# A minibinder against a CsgH-like domain-containing protein

The target is a CsgH-like domain-containing protein from an unclassified Methylobacterium.

Target sequence: MPTIDLPAAGPATCIVVESRSLDGARIAVRITTSEALSGRYSLQVRKSDAAGSAVMEQAGGFATGAGETRGFGQVLVSVAPAGELVLDARIAFNGTTVRCGHQRTDSL

Starting binder sequence: GKKLIRITFENATPDEEDTEYTVYFKRAGSSKEYKVRVRVTSPNSTVEFTMTKEGVRIKVSDTGSTIEIFEQ

Here is the predicted structure of the unmutated complex.
């Protein structure tokens, strides 16, 4: 039986990139596709503090070339360094929906 | 003067046209929830949301965009 290292699943993957600094959080959806592909993305950001709560939802189109990685939906959110955000992002293409992974990077 | 109480999601920059933003917000101690929907028609436009004690302030650089506000 041949042994084959299988590639990561699917024609598209995505991650929500969260970059924190003293000034807040920069958030974007990065989409990587193996073939030229187009579809829709969505991003939800939930923030809460003593004044209340807010949820921002954004959605738009995406298009990528084969093997391309592109960022979509960039937003800058004012939040304290220790503050928490709840992030949910998805992409939809050809009748399929994929939930994005999450990567957080802190810089001081 | 009174402190400005702020919850903000600011400086969204759509990469493609026809990007839609929906913001739901609720002040602490209130049962009222507001829904704001913005559809931006130009890529690289700026959309800023600033929540204050009085409500949400929305600035959009794209003159073709639409803004709808709902109270629930």
């Amino acid at each position: 039986m041949p042994t084959i290292d299988l590639p990561a699943a699917g024609p598209a993957t995505c991650i929500v990139v969260e970059s924190r600094s003293l000034d807040g959080a920069r958030i974007a959806v990065r989409i990587t596709t193996s073939e030229a592909l187009s579809g829709r993305y969505s991003l939800q950001v939930r923030k809460s503090d003593a004044a209340g709560s807010a949820v921002m939802e954004q959605a738009g189109g995406f298009a990528t070339g084969a093997g391309e990685t592109r960022g979509f939906g960039q937003v800058l959110v004012s939040v304290a360094p220790a503050g928490e955000l709840v992030l949910d992002a998805r992409i939809a293409f050809n009748g399929t929906t994929v939930r994005c992974g999450h990567q957080r990077t802190d810089s001081l | 003067g009174k402190k400005l109480i702020r919850i903000t999601f600011e400086n969204a920059t759509p990469d493609e046209e026809d990007t839609e933003y929906t913001v739901y917000f609720k002040r602490a101690g209130s049962s009222k929830e507001y829904k704001v929907r913005v559809r931006v028609t130009s890529p690289n436009s700026t959309v800023e949301f600033t929540m204050t004690k009085e409500g949400v302030r929305i600035k959009v650089s794209d003159t073709g965009s639409t803004i709808e506000i709902f109270e629930q």

Nothing here rests on measurement: all structures and all effects on binding are predictions.

## The binder's strands and their margins

With Arg6→Ile in place, predicted binding rises relative to the starting design. Arg6, in the binder's first strand, has no stable contact with the target, whereas Ile6 pairs its backbone with target Ser78, and binder Ile5 now rests on target Gly52. The β-branched isoleucine favors an extended chain, which probably helps this pairing. The variant becomes the reference, the design on which further trials are built and against which they are judged.

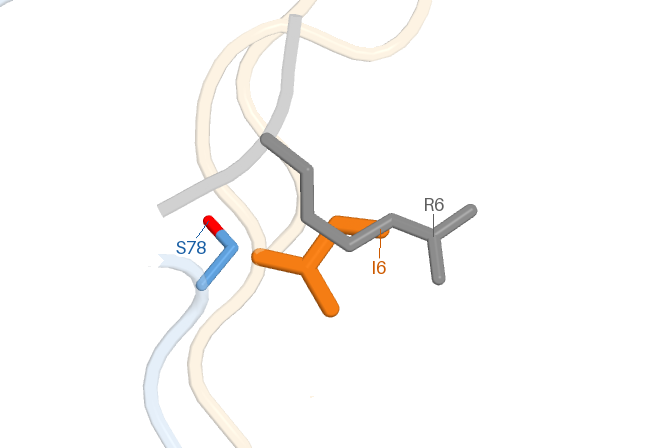
Arg6→Ile beside target Ser78, with the old side chain in gray, the new one in orange and the target in blue. Only one of the repeated predictions is pictured each time, with dashes for its possible hydrogen bonds; only those that persist from model to model count as bonds in the text.

The Glu20→Ser + Ala28→Tyr variant loses predicted affinity. Position 20, in the second strand, and position 28, in the following loop, keep their backbone hydrogen bonds to target Ala59 and Ala51. Binder Ile5 moves from target Gly52 to Ala54 and Val77, and binder Tyr24 loses its packing on target Val55. The cost cannot be assigned to either substitution, and both are dropped.

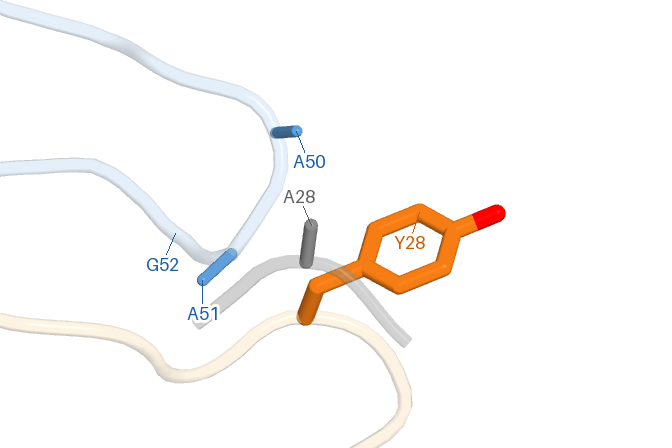
Ala28→Tyr with target Ala50, Ala51 and Gly52.

When Leu4→Ala is introduced, the modelled complex is much weaker. Leu4, in the first strand, only grazes target Ala51 and Ser78, and Ala4 actually gains a backbone hydrogen bond to Ser78. However, binder Ile5 and Tyr24 again lose their packing on target Gly52 and Val55. Leucine may support the binder's own fold, although the contacts hardly explain so large a loss. Leu4 stays.

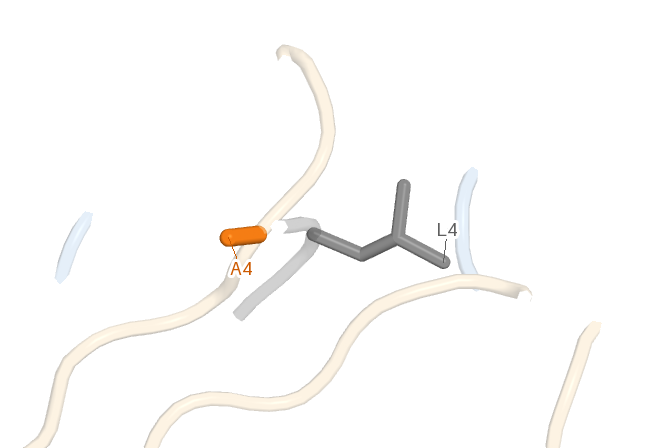
Leu4→Ala, with no target residue near enough to be drawn.

In the Asp18→Glu + Tyr24→Thr variant, the predicted interaction is strengthened. Position 18, in the loop between the two strands, remains at the fringe of target Arg40, Ala59 and Gly60. Thr24 gives up the tyrosine's packing on target Val55 but keeps the backbone pairing, a role suited to threonine's strand preference. Binder Pro14 and Glu17 gain contact with target Phe62 and Gly61, suggesting a better seated loop. Both substitutions enter the reference.

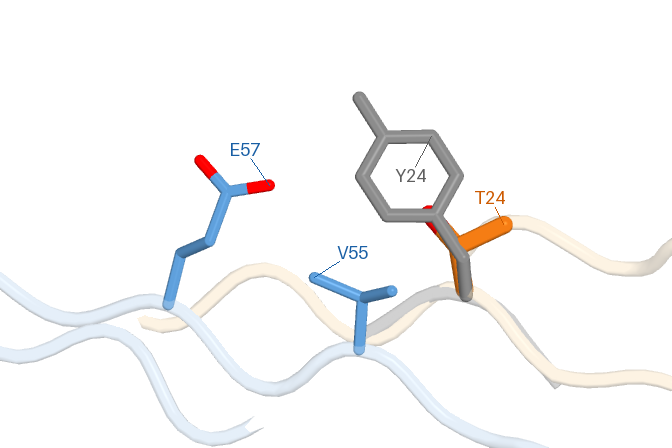
Tyr24→Thr with target Val55 and Glu57.

## The connecting loop and the adjoining strands

The computed effect of Glu10→Pro + Ala12→Gly + Thr19→Ile is a large decrease in binding. Glu10, in the first strand, pairs with target Gln74; proline, lacking an amide hydrogen, retains only packing. Gly12 loses alanine's light contact with target Gly71 and Phe72, and Ile19 merely brushes target Gln58. The salt bridge from binder Glu17 to target Arg40 also disappears. Proline is a plausible but unisolated cause, and the reference is unchanged.

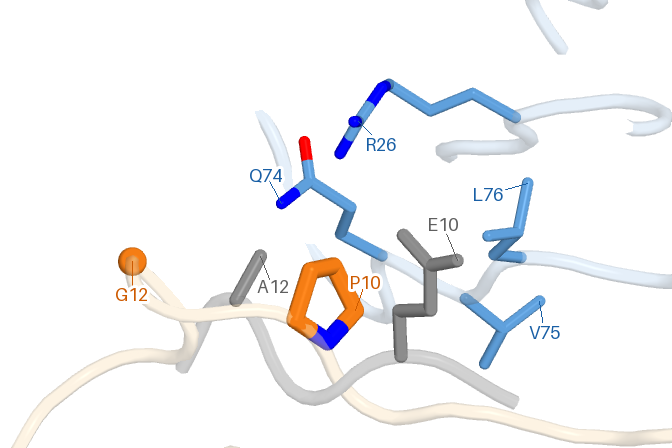
Glu10→Pro + Ala12→Gly with target Arg26, Gln74, Val75 and Leu76.

With Glu20→Phe + Val23→Arg in place, predicted binding falls sharply. In the reference, these second-strand residues pair with target Ala59 and pack against target Met56, respectively. The variant cannot be placed reliably, so its contacts are unknown. A long, charged arginine would probably sit poorly against methionine, but the phenylalanine may also contribute. Neither is kept.

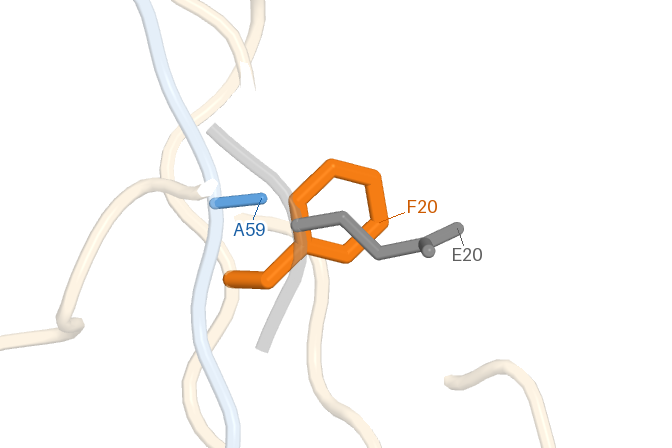
Glu20→Phe near target Ala59, with the variant superimposed on the reference pose.

The Ala12→Ser + Val23→Ser variant loses much of its predicted affinity. Ser12, like alanine, only skims the target around Gly71 and Phe72. Ser23 replaces valine's packing on target Met56 with a marginal contact, and binder Glu17 leaves target Gly61. The loss of a nonpolar side chain at 23 is the likelier explanation, although the pair is not separated. Both are discarded.

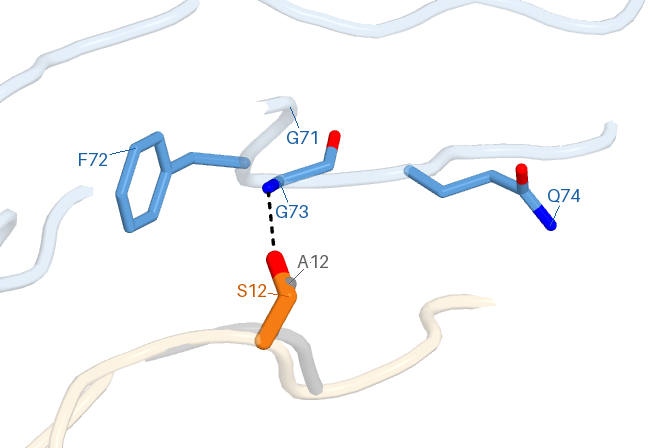
Ala12→Ser with target Gly71, Phe72, Gly73 and Gln74.

## Side chains around target Met56 and Gln58

When Ile7→Ser is introduced, the predicted complex is far weaker. Ile7 reaches from the first strand to target Met56 and Val77, whereas serine makes only glancing contacts with target Gln74 to Leu76. The binder shifts, Ile5 leaves target Lys47 and Gly52, and Ile6 loses a hydrogen bond to target Ser78. This single substitution suggests that hydrophobic bulk at 7 anchors the strand, and Ile7 is retained.

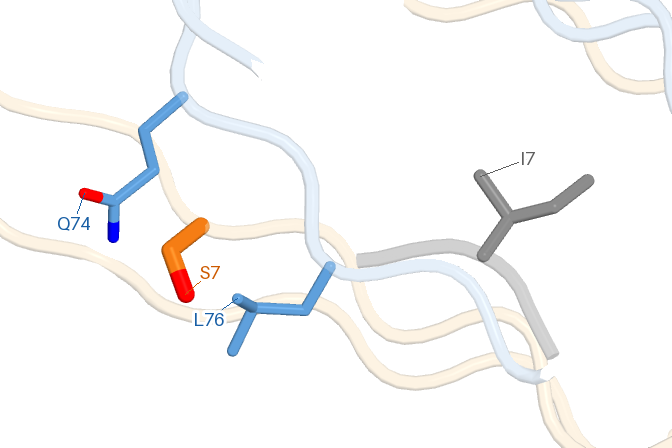
Ile7→Ser with target Gln74 and Leu76.

In the Ile5→Phe + Pro14→Lys + Ala28→Gly variant, the modelled interaction is greatly weakened. Phe5 spreads over target Val45, Lys47, Ala54 and Val77, but the loop residues disengage, position 14 from target Gly61 and Phe62 and position 28 from target Ala51. The pose changes, and first-strand pairing with target Ser78 and Gln74 is lost. Broader packing at one site apparently cannot offset these losses, and the variant is set aside.

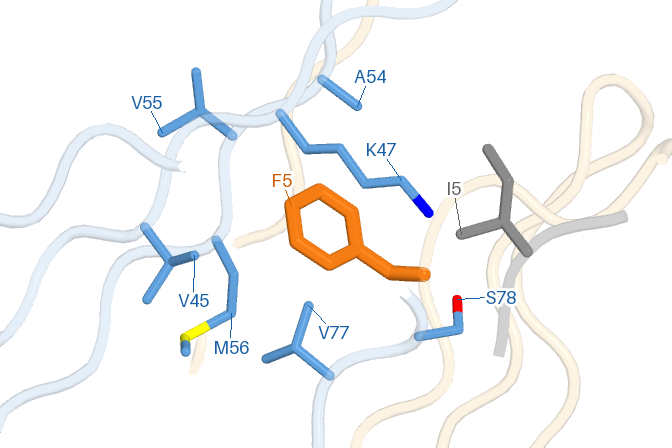
Ile5→Phe among target Val45, Lys47, Ala54 and Val77.

For Ala12→Phe + Glu20→Thr + Tyr21→Arg, the expected change in binding is a decrease. Phe12 finds no lasting contact, Thr20 preserves the pairing with target Ala59, and Arg21 adds a hydrogen bond to target Gln58, on which tyrosine packs in the reference. Binder Glu10 gains a salt bridge to target Arg26, but binder Pro14 and Glu17 lose contacts with target Phe62, Gly61 and Arg40. Loosening of the loop may outweigh the polar gains, and none of the three is adopted.

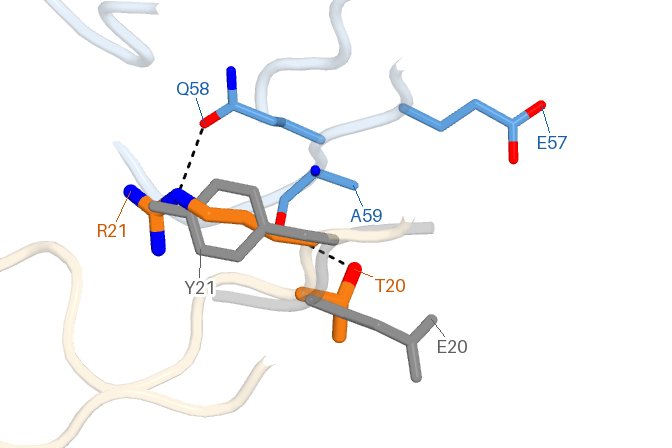
Glu20→Thr + Tyr21→Arg with target Glu57, Gln58 and Ala59.

With Ile6→Met + Phe9→Lys in place, predicted binding falls. Ile6 pairs with target Ser78, and Phe9 lies against target Met56, Gln58 and Val75; neither replacement holds a stable contact. The binder repositions, bringing its Thr46 onto target Gln74 and Leu76. Lysine is presumably ill suited to the largely nonpolar site of Phe9, though methionine may also weaken the strand. The reference stands.

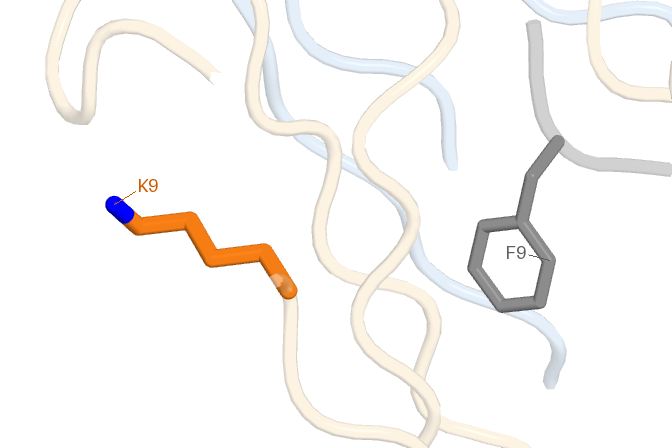
Phe9→Lys, with no target residue within drawing distance.

## Loop position 12 and the paired strands

The Thr8→Val + Ala12→Asp variant gains predicted affinity. Val8 keeps threonine's backbone pairing with target Leu76. Where alanine makes only a passing contact, Asp12 packs against target Phe72 and hydrogen bonds to the backbone of target Gly73. A short polar side chain seems able to use the backbone exposed here, although valine may share the credit. This variant becomes the reference.

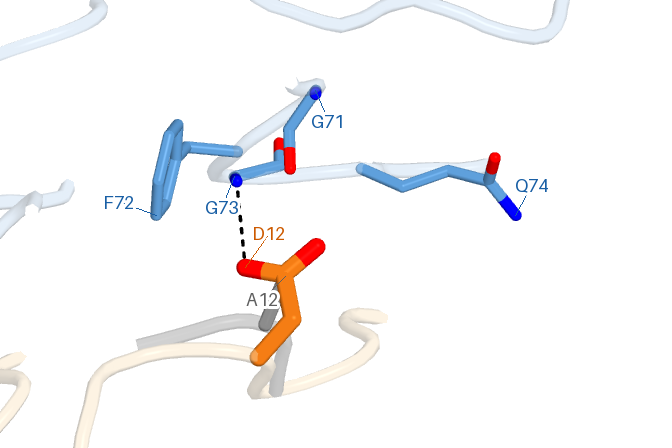
Ala12→Asp with target Gly71, Phe72, Gly73 and Gln74.

When Glu20→Tyr + Thr24→Phe + Ala28→Ile is introduced, the computed complex is much weaker. The original residues make backbone hydrogen bonds to target Ala59, Val55 and Ala51, respectively. All three replacements are bulkier and might disturb this edge, but no trustworthy pose is obtained, so the cause remains open. None is carried forward.

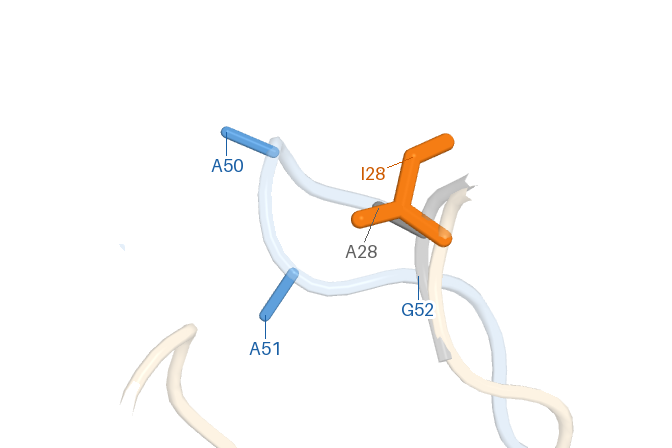
Ala28→Ile with target Ala50, Ala51 and Gly52.

In the Asp12→Asn + Thr22→Ile + Phe25→Met variant, the predicted interaction is strengthened. Asn12 stays on target Phe72, while its hydrogen bond moves from the backbone of target Gly73 to that of Gly71, perhaps because an amide can donate to a carbonyl. In the second strand, Ile22 preserves pairing with target Glu57 and Met25 preserves packing on target Ala54, while binder Val23 eases away from target Met56. These modest changes do not identify the source of the gain. All three join the reference.

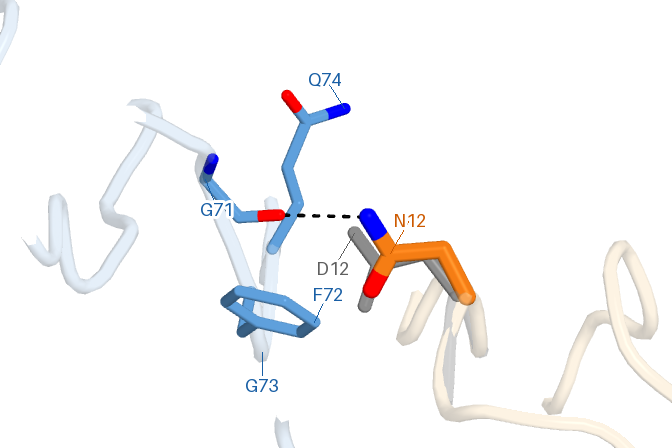
Asp12→Asn with target Gly71, Phe72, Gly73 and Gln74.

The predicted result of Val23→Thr is a large drop in binding. Val23 now only brushes target Val55 and Met56, whereas threonine packs on Met56 and hydrogen bonds to the Val55 backbone. These gains come with a shifted pose, in which binder Ile5 leaves target Lys47 and Gly52 and binder Ile6 unpairs from target Ser78. Together with the serine and arginine trials, this suggests that position 23 needs to be nonpolar. Valine remains.

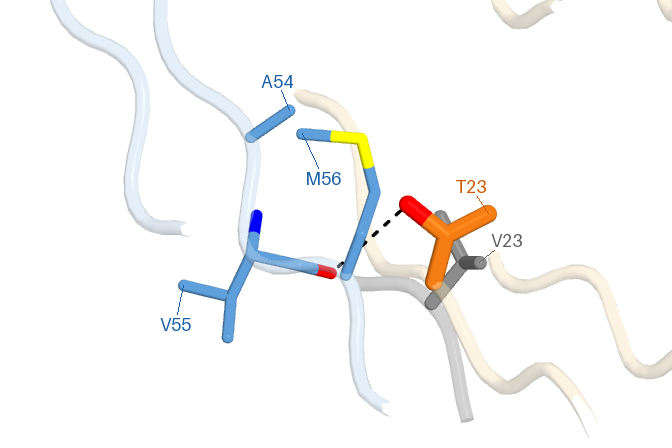
Val23→Thr with target Ala54, Val55 and Met56.

With Tyr21→Ile in place, predicted binding falls. This second-strand side chain switches from target Gln58 to Met56. Binder Ile7 and Val23 gain packing, but binder Phe9 leaves target Val75 and binder Glu18 loses a backbone hydrogen bond to target Arg40. The aromatic ring may cover Gln58 and organize its neighbors better than isoleucine does, and Tyr21 is kept.

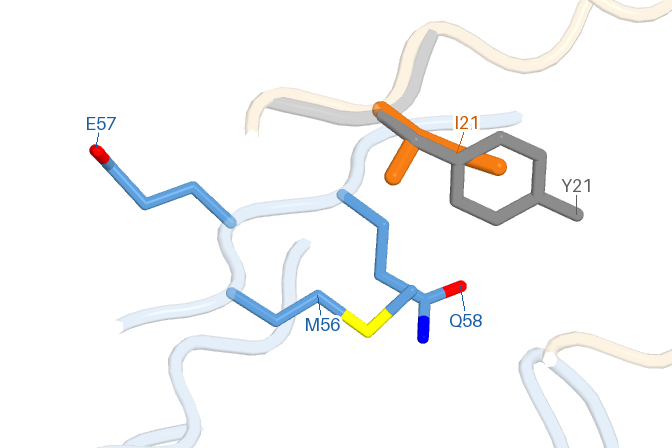
Tyr21→Ile with target Met56, Glu57 and Gln58.

## The interface as a whole

The best design carries Arg6→Ile + Thr8→Val + Ala12→Asn + Asp18→Glu + Thr22→Ile + Tyr24→Thr + Phe25→Met. It is predicted to bind far better than the starting design, with a confidently modelled interface.

Final binder sequence: GKKLIIIVFENNTPDEEETEYIVTMKRAGSSKEYKVRVRVTSPNSTVEFTMTKEGVRIKVSDTGSTIEIFEQ

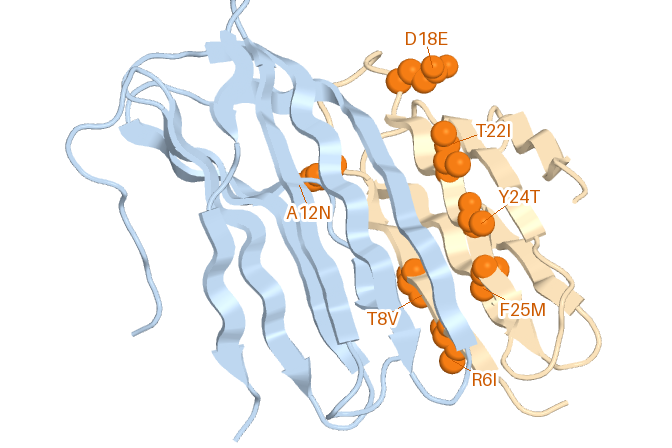
The final complex, with the target in pale blue, the binder in pale orange and the side chains that differ from the start as orange spheres.

The predictions favor a binder that pairs with two target strands. Binder positions 6, 8 and 10 pair with target Ser78, Leu76 and Gln74, and positions 20, 22, 24 and 26 with target Ala59, Glu57, Val55 and Ser53. The best design has β-branched residues at 6, 8, 22 and 24, though only Ile6 is tested alone.

Between these edges, the models prefer nonpolar side chains around target Met56 and Gln58, namely binder Ile7, Phe9 and Val23, with aromatic Tyr21 beside them. Binder Leu4 is worth keeping despite its slight contact. In the loop, the favored designs have Asp or Asn at 12 against target Phe72, Pro14 on target Phe62, and Glu17 bridging to target Arg40.

The predictions argue against polar residues at binder positions 7 and 23 and, less firmly because they appear only in combinations, against lysine at 9, proline at 10, and replacing Glu20 or Ala28. New local contacts are not expected to help when they come at the expense of the strand pairing or the seating of the loop.